# Antibody Fv variants against a Bacillales helix-turn-helix transcriptional regulator

The target is a helix-turn-helix transcriptional regulator from Bacillales: MPSHVIYCCIPTWYNLPLDRYLLLRGASELALARGRCRLRYLLKRANMSQAELARRTEYSRQQVSNWVNNREKIPWDAALNISYVLSCHMEELYEIVNV

The starting Fv, numbered sequentially along each chain, is: VH: QVQLVQSGAEVKKPGSSVKVSCKASGGNFEDYFIHWVRQAPGQGLEWIGRIFPGPGTTNYNQKFKGRATITADKSTSTAYMELSSLRSEDTAVYYCARIDGSKTYQLAYWGQGTLVTVSS VL: QIQLTQSPSSLSASVGDRVTITCSASSSVDDIYWYQQKPGKAPKAWIYYTSNLESGVPSRFSGSGSGTDYTLTISSLQPEDFATYYCQQNSNYLRTFGGGTKVEIK

Computed backbone of the complex, before any changes:
């Protein structure tokens, strides 16, 4: 299993390629977006503090806190580094919602 | 214990390129940024850029964008910094460095430095 | 990019003197880090988070400041303290260093 795990709010489409495609098409018609940040959960799962994540990714403690508390969204490049540090996929960093 | 060991001194002509290596040991090579900093003779420290070896993401000081290329080889735990279109002003000691990771963002582990001399 | 201006660029002092080095940022920073460097050697981490001494740094060193203005102070200069001191900041992954302050024997 890769070091980054895909975690999606619509898991039923995952195990069948055609079913996955059809679910993604339906969700695309409804526009998907990032919901609440899952960093607090992922940090607990990794037994890692916000301060440690901040140091390993070289972001400020305040910046990590802002992401954890949904005051700002994680930028793409930050999400790449964070997902590697937490051994998850970038999609796992957020709940997925329709907008 | 983290150690950073750099390649030996180099003498280069203007217009050429140099590639400096930094072999890491005693630590998690893939999990921390490797930074490159240079120091011209009698001058201060200048940050060039960094690489996160796991995902391979890089960031550069704008001054060096287009001339500096930072890479990493995870299989040998070695980071590289290549500087192209060398000028006499690029004569400097080039350092690789890494944070401690347990305390602060301070660069706690430094390589011994690699002198690159660009002579016309 | 944030510029750090160190002052003075060099100073001469005697053993036992109190020495103060300043580091001014072009815009507000969260913290300043200090390095000590002796000739022919790589910089050594010296002070982190503005005021915390790295392991093995003598208590005669101190750091202070906030916003744009920071200082490193040596309360009673010792022979081993003759070196160049650099401040550094790392806002948004960019690391910038001050120009350095060379502390020389008088």
């Amino acid at each position: 299993m890769p070091s980054h795990v895909i975690y999606c709010c619509i898991p039923t489409w995952y195990n069948l390629p055609l079913d996955r495609y059809l679910l993604l098409r339906g969700a695309s018609e409804l526009a998907l977006a990032r919901g609440r940040c899952r960093l607090r959960y992922l940090l607990k799962r990794a037994n890692m503090s916000q301060a440690e994540l901040a140091r390993r990714t070289e972001y400020s403690r305040q910046q990590v806190s802002n992401w954890v508390n949904n005051r700002e969204k994680i930028p793409w490049d930050a999400a790449l580094n964070i997902s590697y540090v937490l051994s998850c996929h970038m999609e796992e960093l957020y709940e997925i919602v329709n907008v | 214990q983290v150690q950073l060991v750099q390649s030996g001194a180099e003498v280069k002509k203007p217009g050429s390129s140099v590639k400096v290596s930094c072999k890491a040991s005693g630590g998690n090579f893939e999990d921390y940024f490797i930074h490159w900093v240079r120091q011209a003779p009698g001058q201060g420290l200048e940050w060039i850029g960094r690489i996160f070896p796991g995902p391979g993401t890089t960031n550069y000081n704008q001054k060096f964008k287009g001339r500096a290329t930072i890479t990493a080889d995870k299989s040998t735990s070695t980071a590289y910094m290549e500087l192209s279109s060398l000028r006499s002003e690029d004569t400097a000691v080039y350092y690789c460095a890494r944070i401690d990771g347990s305390k602060t963002y301070q660069l706690a582990y430094w390589g011994q430095g690699t002198l690159v001399t660009v002579s016309s | 990019q944030i510029q750090l201006t160190q002052s003075p660029s060099s100073l001469s002092a005697s053993v036992g003197d109190r020495v103060t080095i300043t580091c001014s940022a072009s815009s507000s920073v969260d913290d300043i880090y200090w390095y000590q460097q002796k000739p022919g050697k790589a910089p050594k981490a010296w002070i982190y988070y503005t005021s915390n001494l790295e392991s093995g740094v003598p208590s005669r060193f101190s750091g202070s400041g906030s916003g744009t203005d920071y200082t490193l102070t040596i309360s009673s200069l010792q022979p081993e303290d003759f070196a160049t001191y650099y401040c550094q900041q790392n806002s948004n992954y960019l690391r910038t260093f001050g120009g350095g302050t060379k502390v020389e024997i008088k």

All complex structures are predicted, and every effect on binding is computed from them rather than measured.

## Design 1: heavy F52T

Threonine replaces heavy F52, which in the starting reference rests against target N81 and V85 from CDR-H2. The design is a far poorer predicted binder. No reliable pose emerges, possibly because threonine is too small to cover the helical surface beneath the ring.

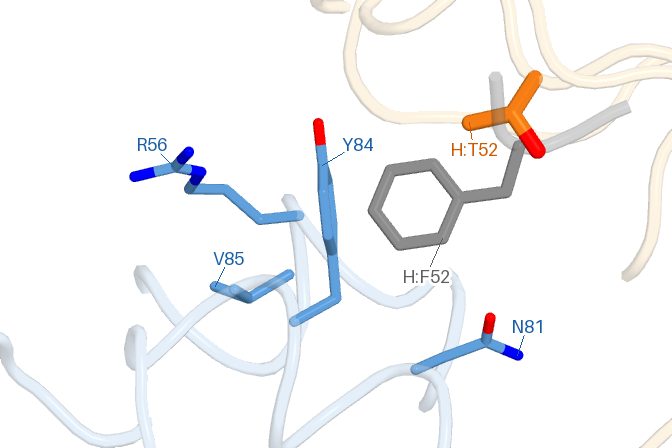
Heavy F52T with target R56, N81, Y84 and V85, showing the old side chain in gray, the new in orange and target residues in blue. Only one of the repeated predictions is pictured each time, with dashes for its possible hydrogen bonds; the discussion ignores those that don't recur across predictions.

## Design 2: heavy E30I

Heavy E30 in CDR-H1, which hydrogen-bonds to target Y84, becomes isoleucine. Predicted binding is essentially unchanged, and the reference stays. Isoleucine only grazes Y84, and heavy I99 loses its packing against target E58. The glutamate's hydrogen bond appears dispensable.

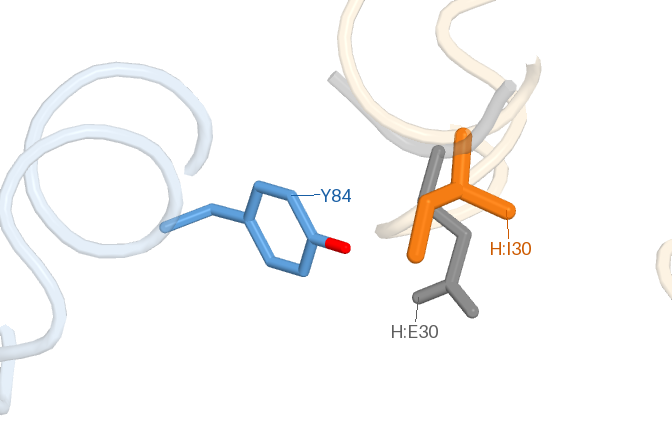
Heavy E30I with target Y84.

## Design 3: heavy D31N

This swap neutralizes heavy D31, a CDR-H1 residue that lies against target R56 and forms a salt bridge with it. The result is a comparable predicted binder and is not kept. Asparagine makes only glancing contact with target R56, Y84 and V85, while heavy P55 gains contact with target L80. The salt bridge seems to add little.

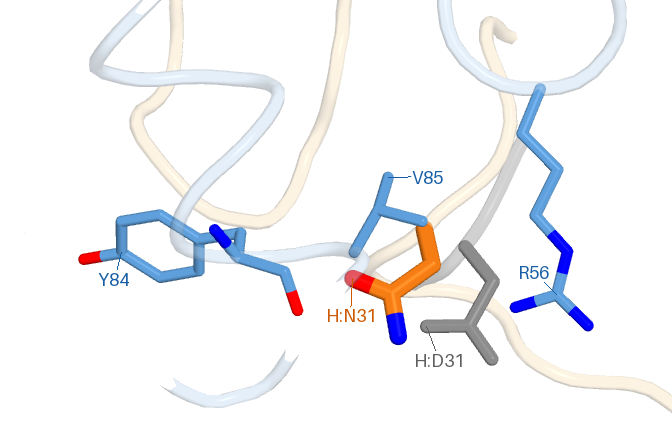
Heavy D31N with target R56, Y84 and V85.

## Design 4: heavy F52L

Leucine takes the place of heavy F52, the ring against target N81 and V85. This makes a poorer predicted binder than the reference. The complex cannot be placed with confidence, but the result suggests that hydrophobicity alone is insufficient here.

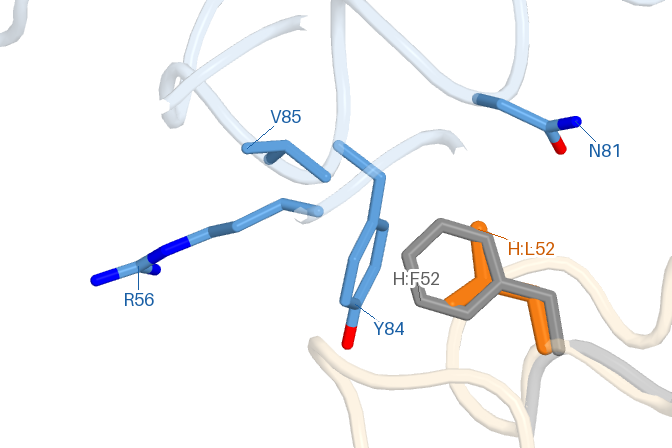
Heavy F52L with target R56, N81, Y84 and V85.

## Design 5: heavy E30N

Asparagine replaces heavy E30, the hydrogen-bond partner of target Y84. The design is a better predicted binder and becomes the reference. Asparagine scarcely reaches Y84, but heavy D31 now hydrogen-bonds to that tyrosine, and heavy T57 packs against target N81. Isoleucine also removes the charge, without benefit, so the small polar side chain may help by letting nearby residues settle.

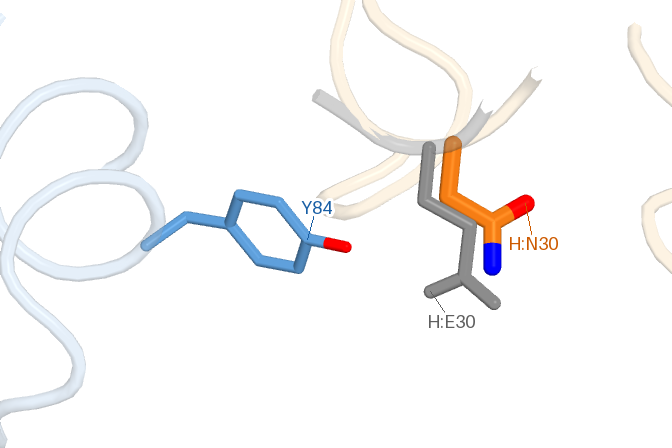
Heavy E30N with target Y84.

## Design 6: heavy F52R

Heavy F52, now touching target Y84 as well as N81 and V85, is swapped for arginine. Predicted binding falls far below that of the reference. There is no dependable pose to inspect, although a flexible, charged side chain plausibly suits this largely nonpolar patch badly.

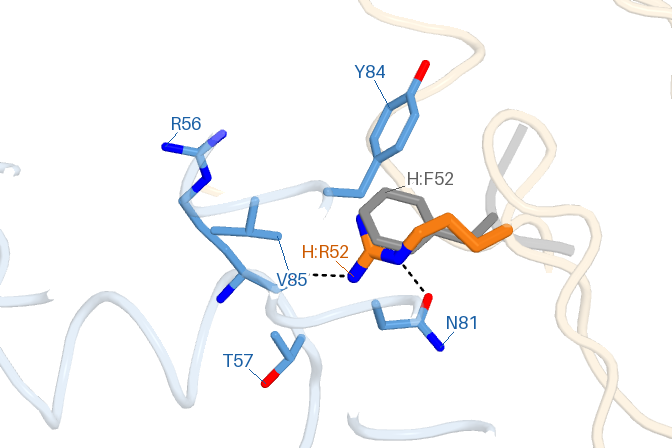
Heavy F52R with target R56, T57, N81, Y84 and V85.

## Design 7: heavy F33Y

This swap adds a hydroxyl to heavy F33 in CDR-H1, which lies against target T57 and E58. A poorer predicted binder results, and it is set aside. Tyrosine keeps that packing and hydrogen-bonds to target N81. However, heavy D31 trades target Y84 for R56, heavy F52 loses Y84, and heavy T57 stops packing against N81. The extra bulk may push these neighbours away from the helix.

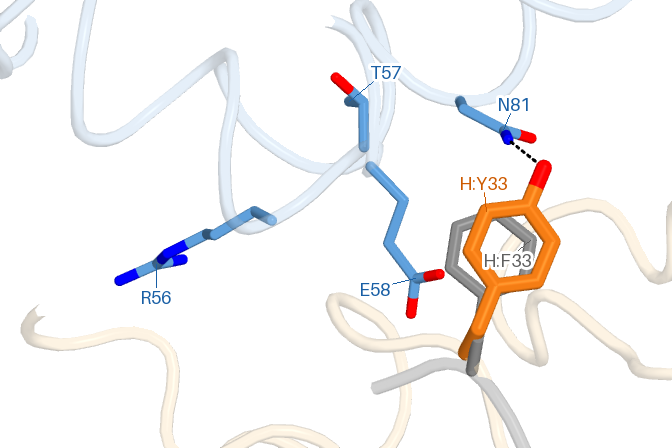
Heavy F33Y with target R56, T57, E58 and N81.

## Design 8: light N90F

Light N90 in CDR-L3, which has no consistent target contact, becomes phenylalanine. This is a better predicted binder and takes over as the reference. The ring meets target E58 and Y59, and probably helps by covering loop surface that the shorter asparagine leaves open.

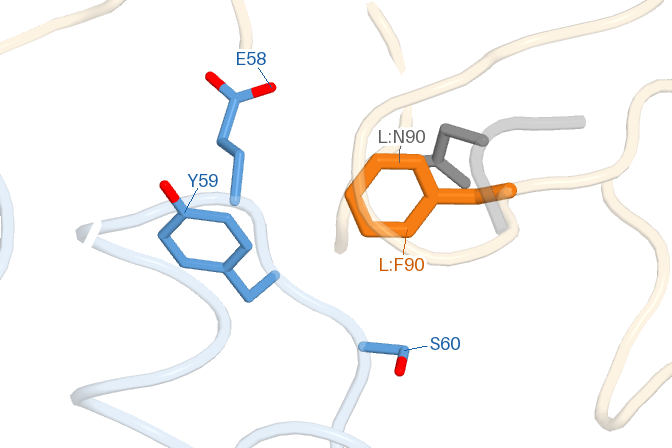
Light N90F with target E58, Y59 and S60.

## Design 9: heavy P55V

Valine replaces heavy P55, a CDR-H2 residue seated against target L80, N81 and Y84. The design is a poorer predicted binder, so proline stays. Valine retains L80 and Y84 but loses N81. The heavy D31 hydrogen bond to Y84 and the heavy T57 packing against N81 also disappear. Proline's rigid ring may hold the loop in a shape that matches the helix.

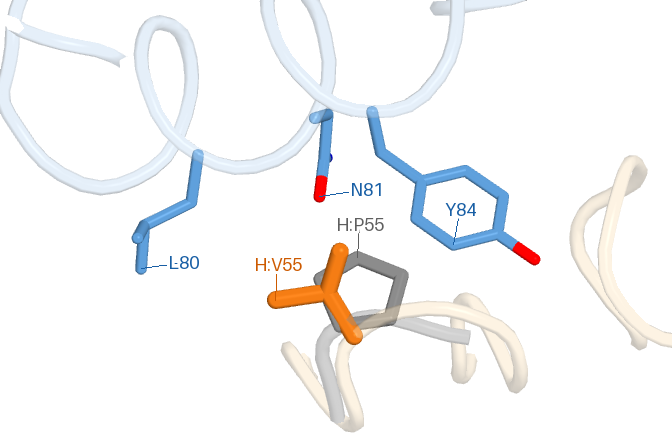
Heavy P55V with target L80, N81 and Y84.

## Design 10: heavy F33T

Heavy F33, in contact with target T57 and E58, is shortened to threonine. The swap yields a better predicted binder and is carried into the reference. Threonine both touches and hydrogen-bonds to E58. Heavy R50 gains packing against E58 and a hydrogen bond to the target T57 backbone, while light N92 meets target Y59. The smaller residue seems to let the target loop sit closer while giving its glutamate another donor.

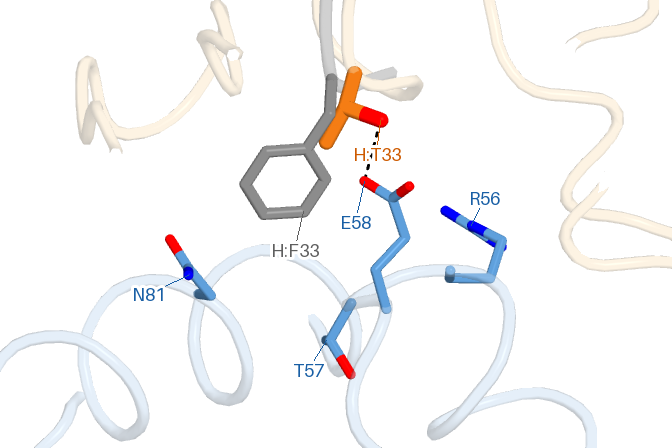
Heavy F33T with target R56, T57, E58 and N81.

## Design 11: light N92R

Light N92 in CDR-L3 leans on target Y59 and hydrogen-bonds to the target S60 backbone. Swapping it for arginine gives a poorer predicted binder than the reference. Those contacts vanish, and arginine merely brushes target E58. It is probably too long to fit where the short amide meets the backbone.

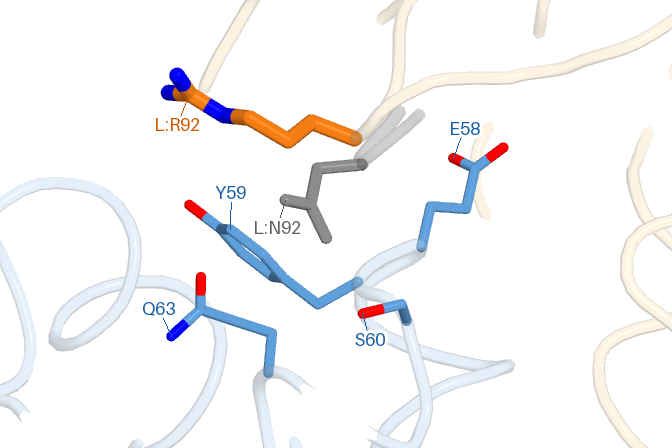
Light N92R with target E58, Y59, S60 and Q63.

## Design 12: heavy D31E

Glutamate replaces heavy D31, which hydrogen-bonds to target Y84. The design is about as good a predicted binder as the reference, which stays. The longer side chain keeps the bond, packs against Y84 and forms a salt bridge with target R56. The cost of ordering and desolvating it may cancel these gains.

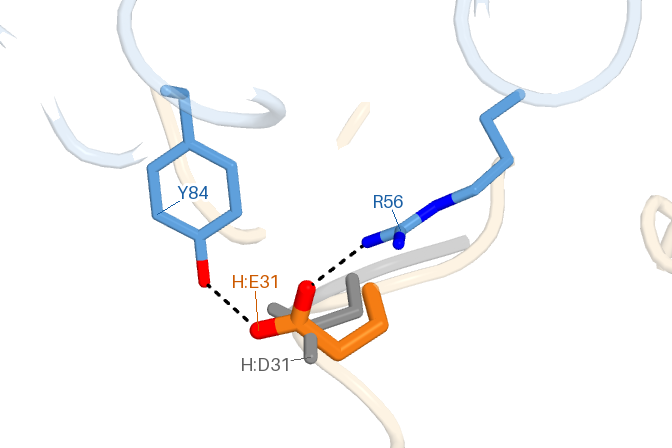
Heavy D31E with target R56 and Y84.

## Design 13: heavy T33Y

Heavy T33, which touches and hydrogen-bonds to target E58, becomes tyrosine. Against the reference, this is a far poorer predicted binder. Tyrosine lies against target T57 and E58 and bonds to N81, but the threonine's bond to E58 is gone. Heavy R50 loses the contacts gained in design 10, and heavy D31 again trades target Y84 for R56. A large ring here likely keeps the target loop from seating fully.

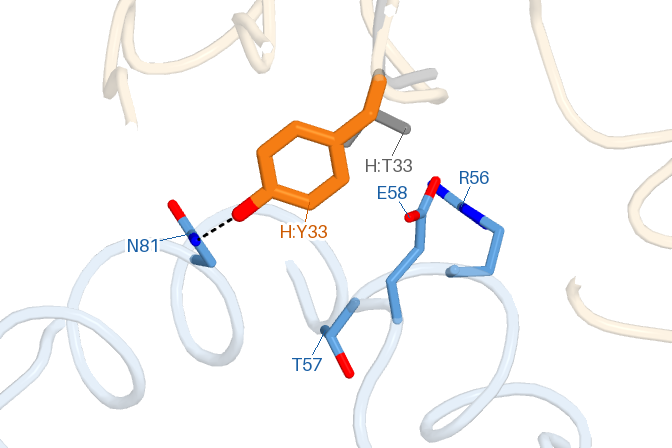
Heavy T33Y with target R56, T57, E58 and N81.

## Design 14: heavy F52M

Methionine stands in for heavy F52, which covers target N81, Y84 and V85. The outcome is a much poorer predicted binder, and the swap is dropped. Methionine reaches N81 and V85 but not Y84, while heavy I99 gains contact with target R56. A flexible chain apparently cannot reproduce the ring's broad, flat surface.

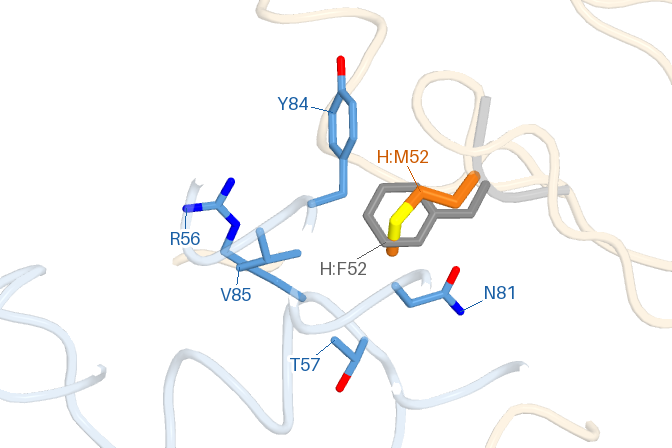
Heavy F52M with target R56, T57, N81, Y84 and V85.

## Design 15: heavy F52W

Heavy F52, against target N81, Y84 and V85, is enlarged to tryptophan. The design is a far poorer predicted binder than the reference. The pose changes, placing tryptophan against target L30 and A31, and heavy R50, P55 and T57 lose their packing against target E58, N81 and L80, respectively. The indole is probably too large for the original site.

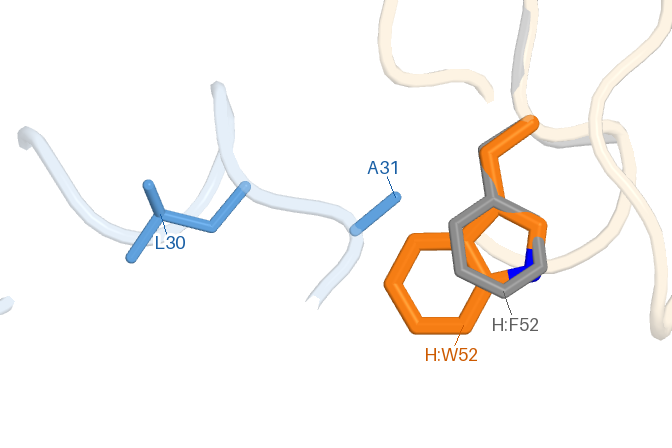
Heavy F52W with target L30 and A31, with the old binder overlaid on the new pose.

## Design 16: heavy S102G

Glycine replaces heavy S102 in CDR-H3, whose backbone hydrogen-bonds to target R55. Predicted binding holds level, and the reference is retained. The bond persists, and the heavy K103 backbone also bonds to R55. The serine side chain seems unnecessary for this main-chain contact.

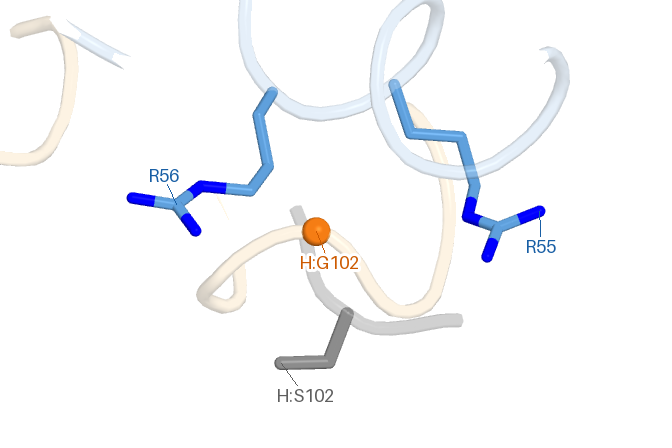
Heavy S102G with target R55 and R56.

## Heavy E30N, heavy F33T and light N90F together

Design 10, which carries these swaps, is the best overall and a far better predicted binder than the start, with a confidently modelled interface.

Its sequence is: VH: QVQLVQSGAEVKKPGSSVKVSCKASGGNFNDYTIHWVRQAPGQGLEWIGRIFPGPGTTNYNQKFKGRATITADKSTSTAYMELSSLRSEDTAVYYCARIDGSKTYQLAYWGQGTLVTVSS VL: QIQLTQSPSSLSASVGDRVTITCSASSSVDDIYWYQQKPGKAPKAWIYYTSNLESGVPSRFSGSGSGTDYTLTISSLQPEDFATYYCQQFSNYLRTFGGGTKVEIK

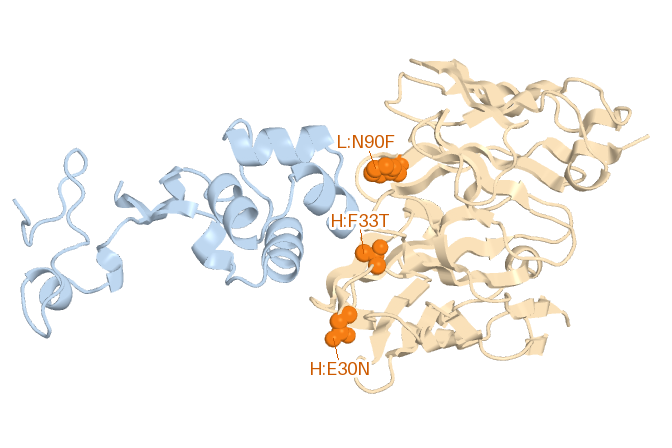
The whole final complex, with the target in pale blue, the binder in pale orange and the side chains that differ from the start as orange spheres.

Along the target helix bearing L80, N81, Y84 and V85, the predictions favor a close-fitting CDR-H2, with phenylalanine at heavy 52 and proline at heavy 55, supported by heavy T57. Every replacement tried at heavy 52 fares worse, whether smaller, larger, more flexible or charged. Nearby, they favor asparagine at heavy 30, whereas heavy 31 and 102 tolerate the swaps tried.

At the target loop, the favored design surrounds E58 with hydrogen-bond donors and positive charges from heavy T33, H35 and R50 and light R95, although only position 33 is varied among these. Heavy I99 and Y105 and light Y93 add packing. A short amide is preferred at light 92 and phenylalanine at light 90, though that ring's contacts are not among the steady ones in the final model.

The predictions argue against phenylalanine or tyrosine at heavy 33, valine at heavy 55 and arginine at light 92, and they give no reason to pursue a salt bridge with target R56.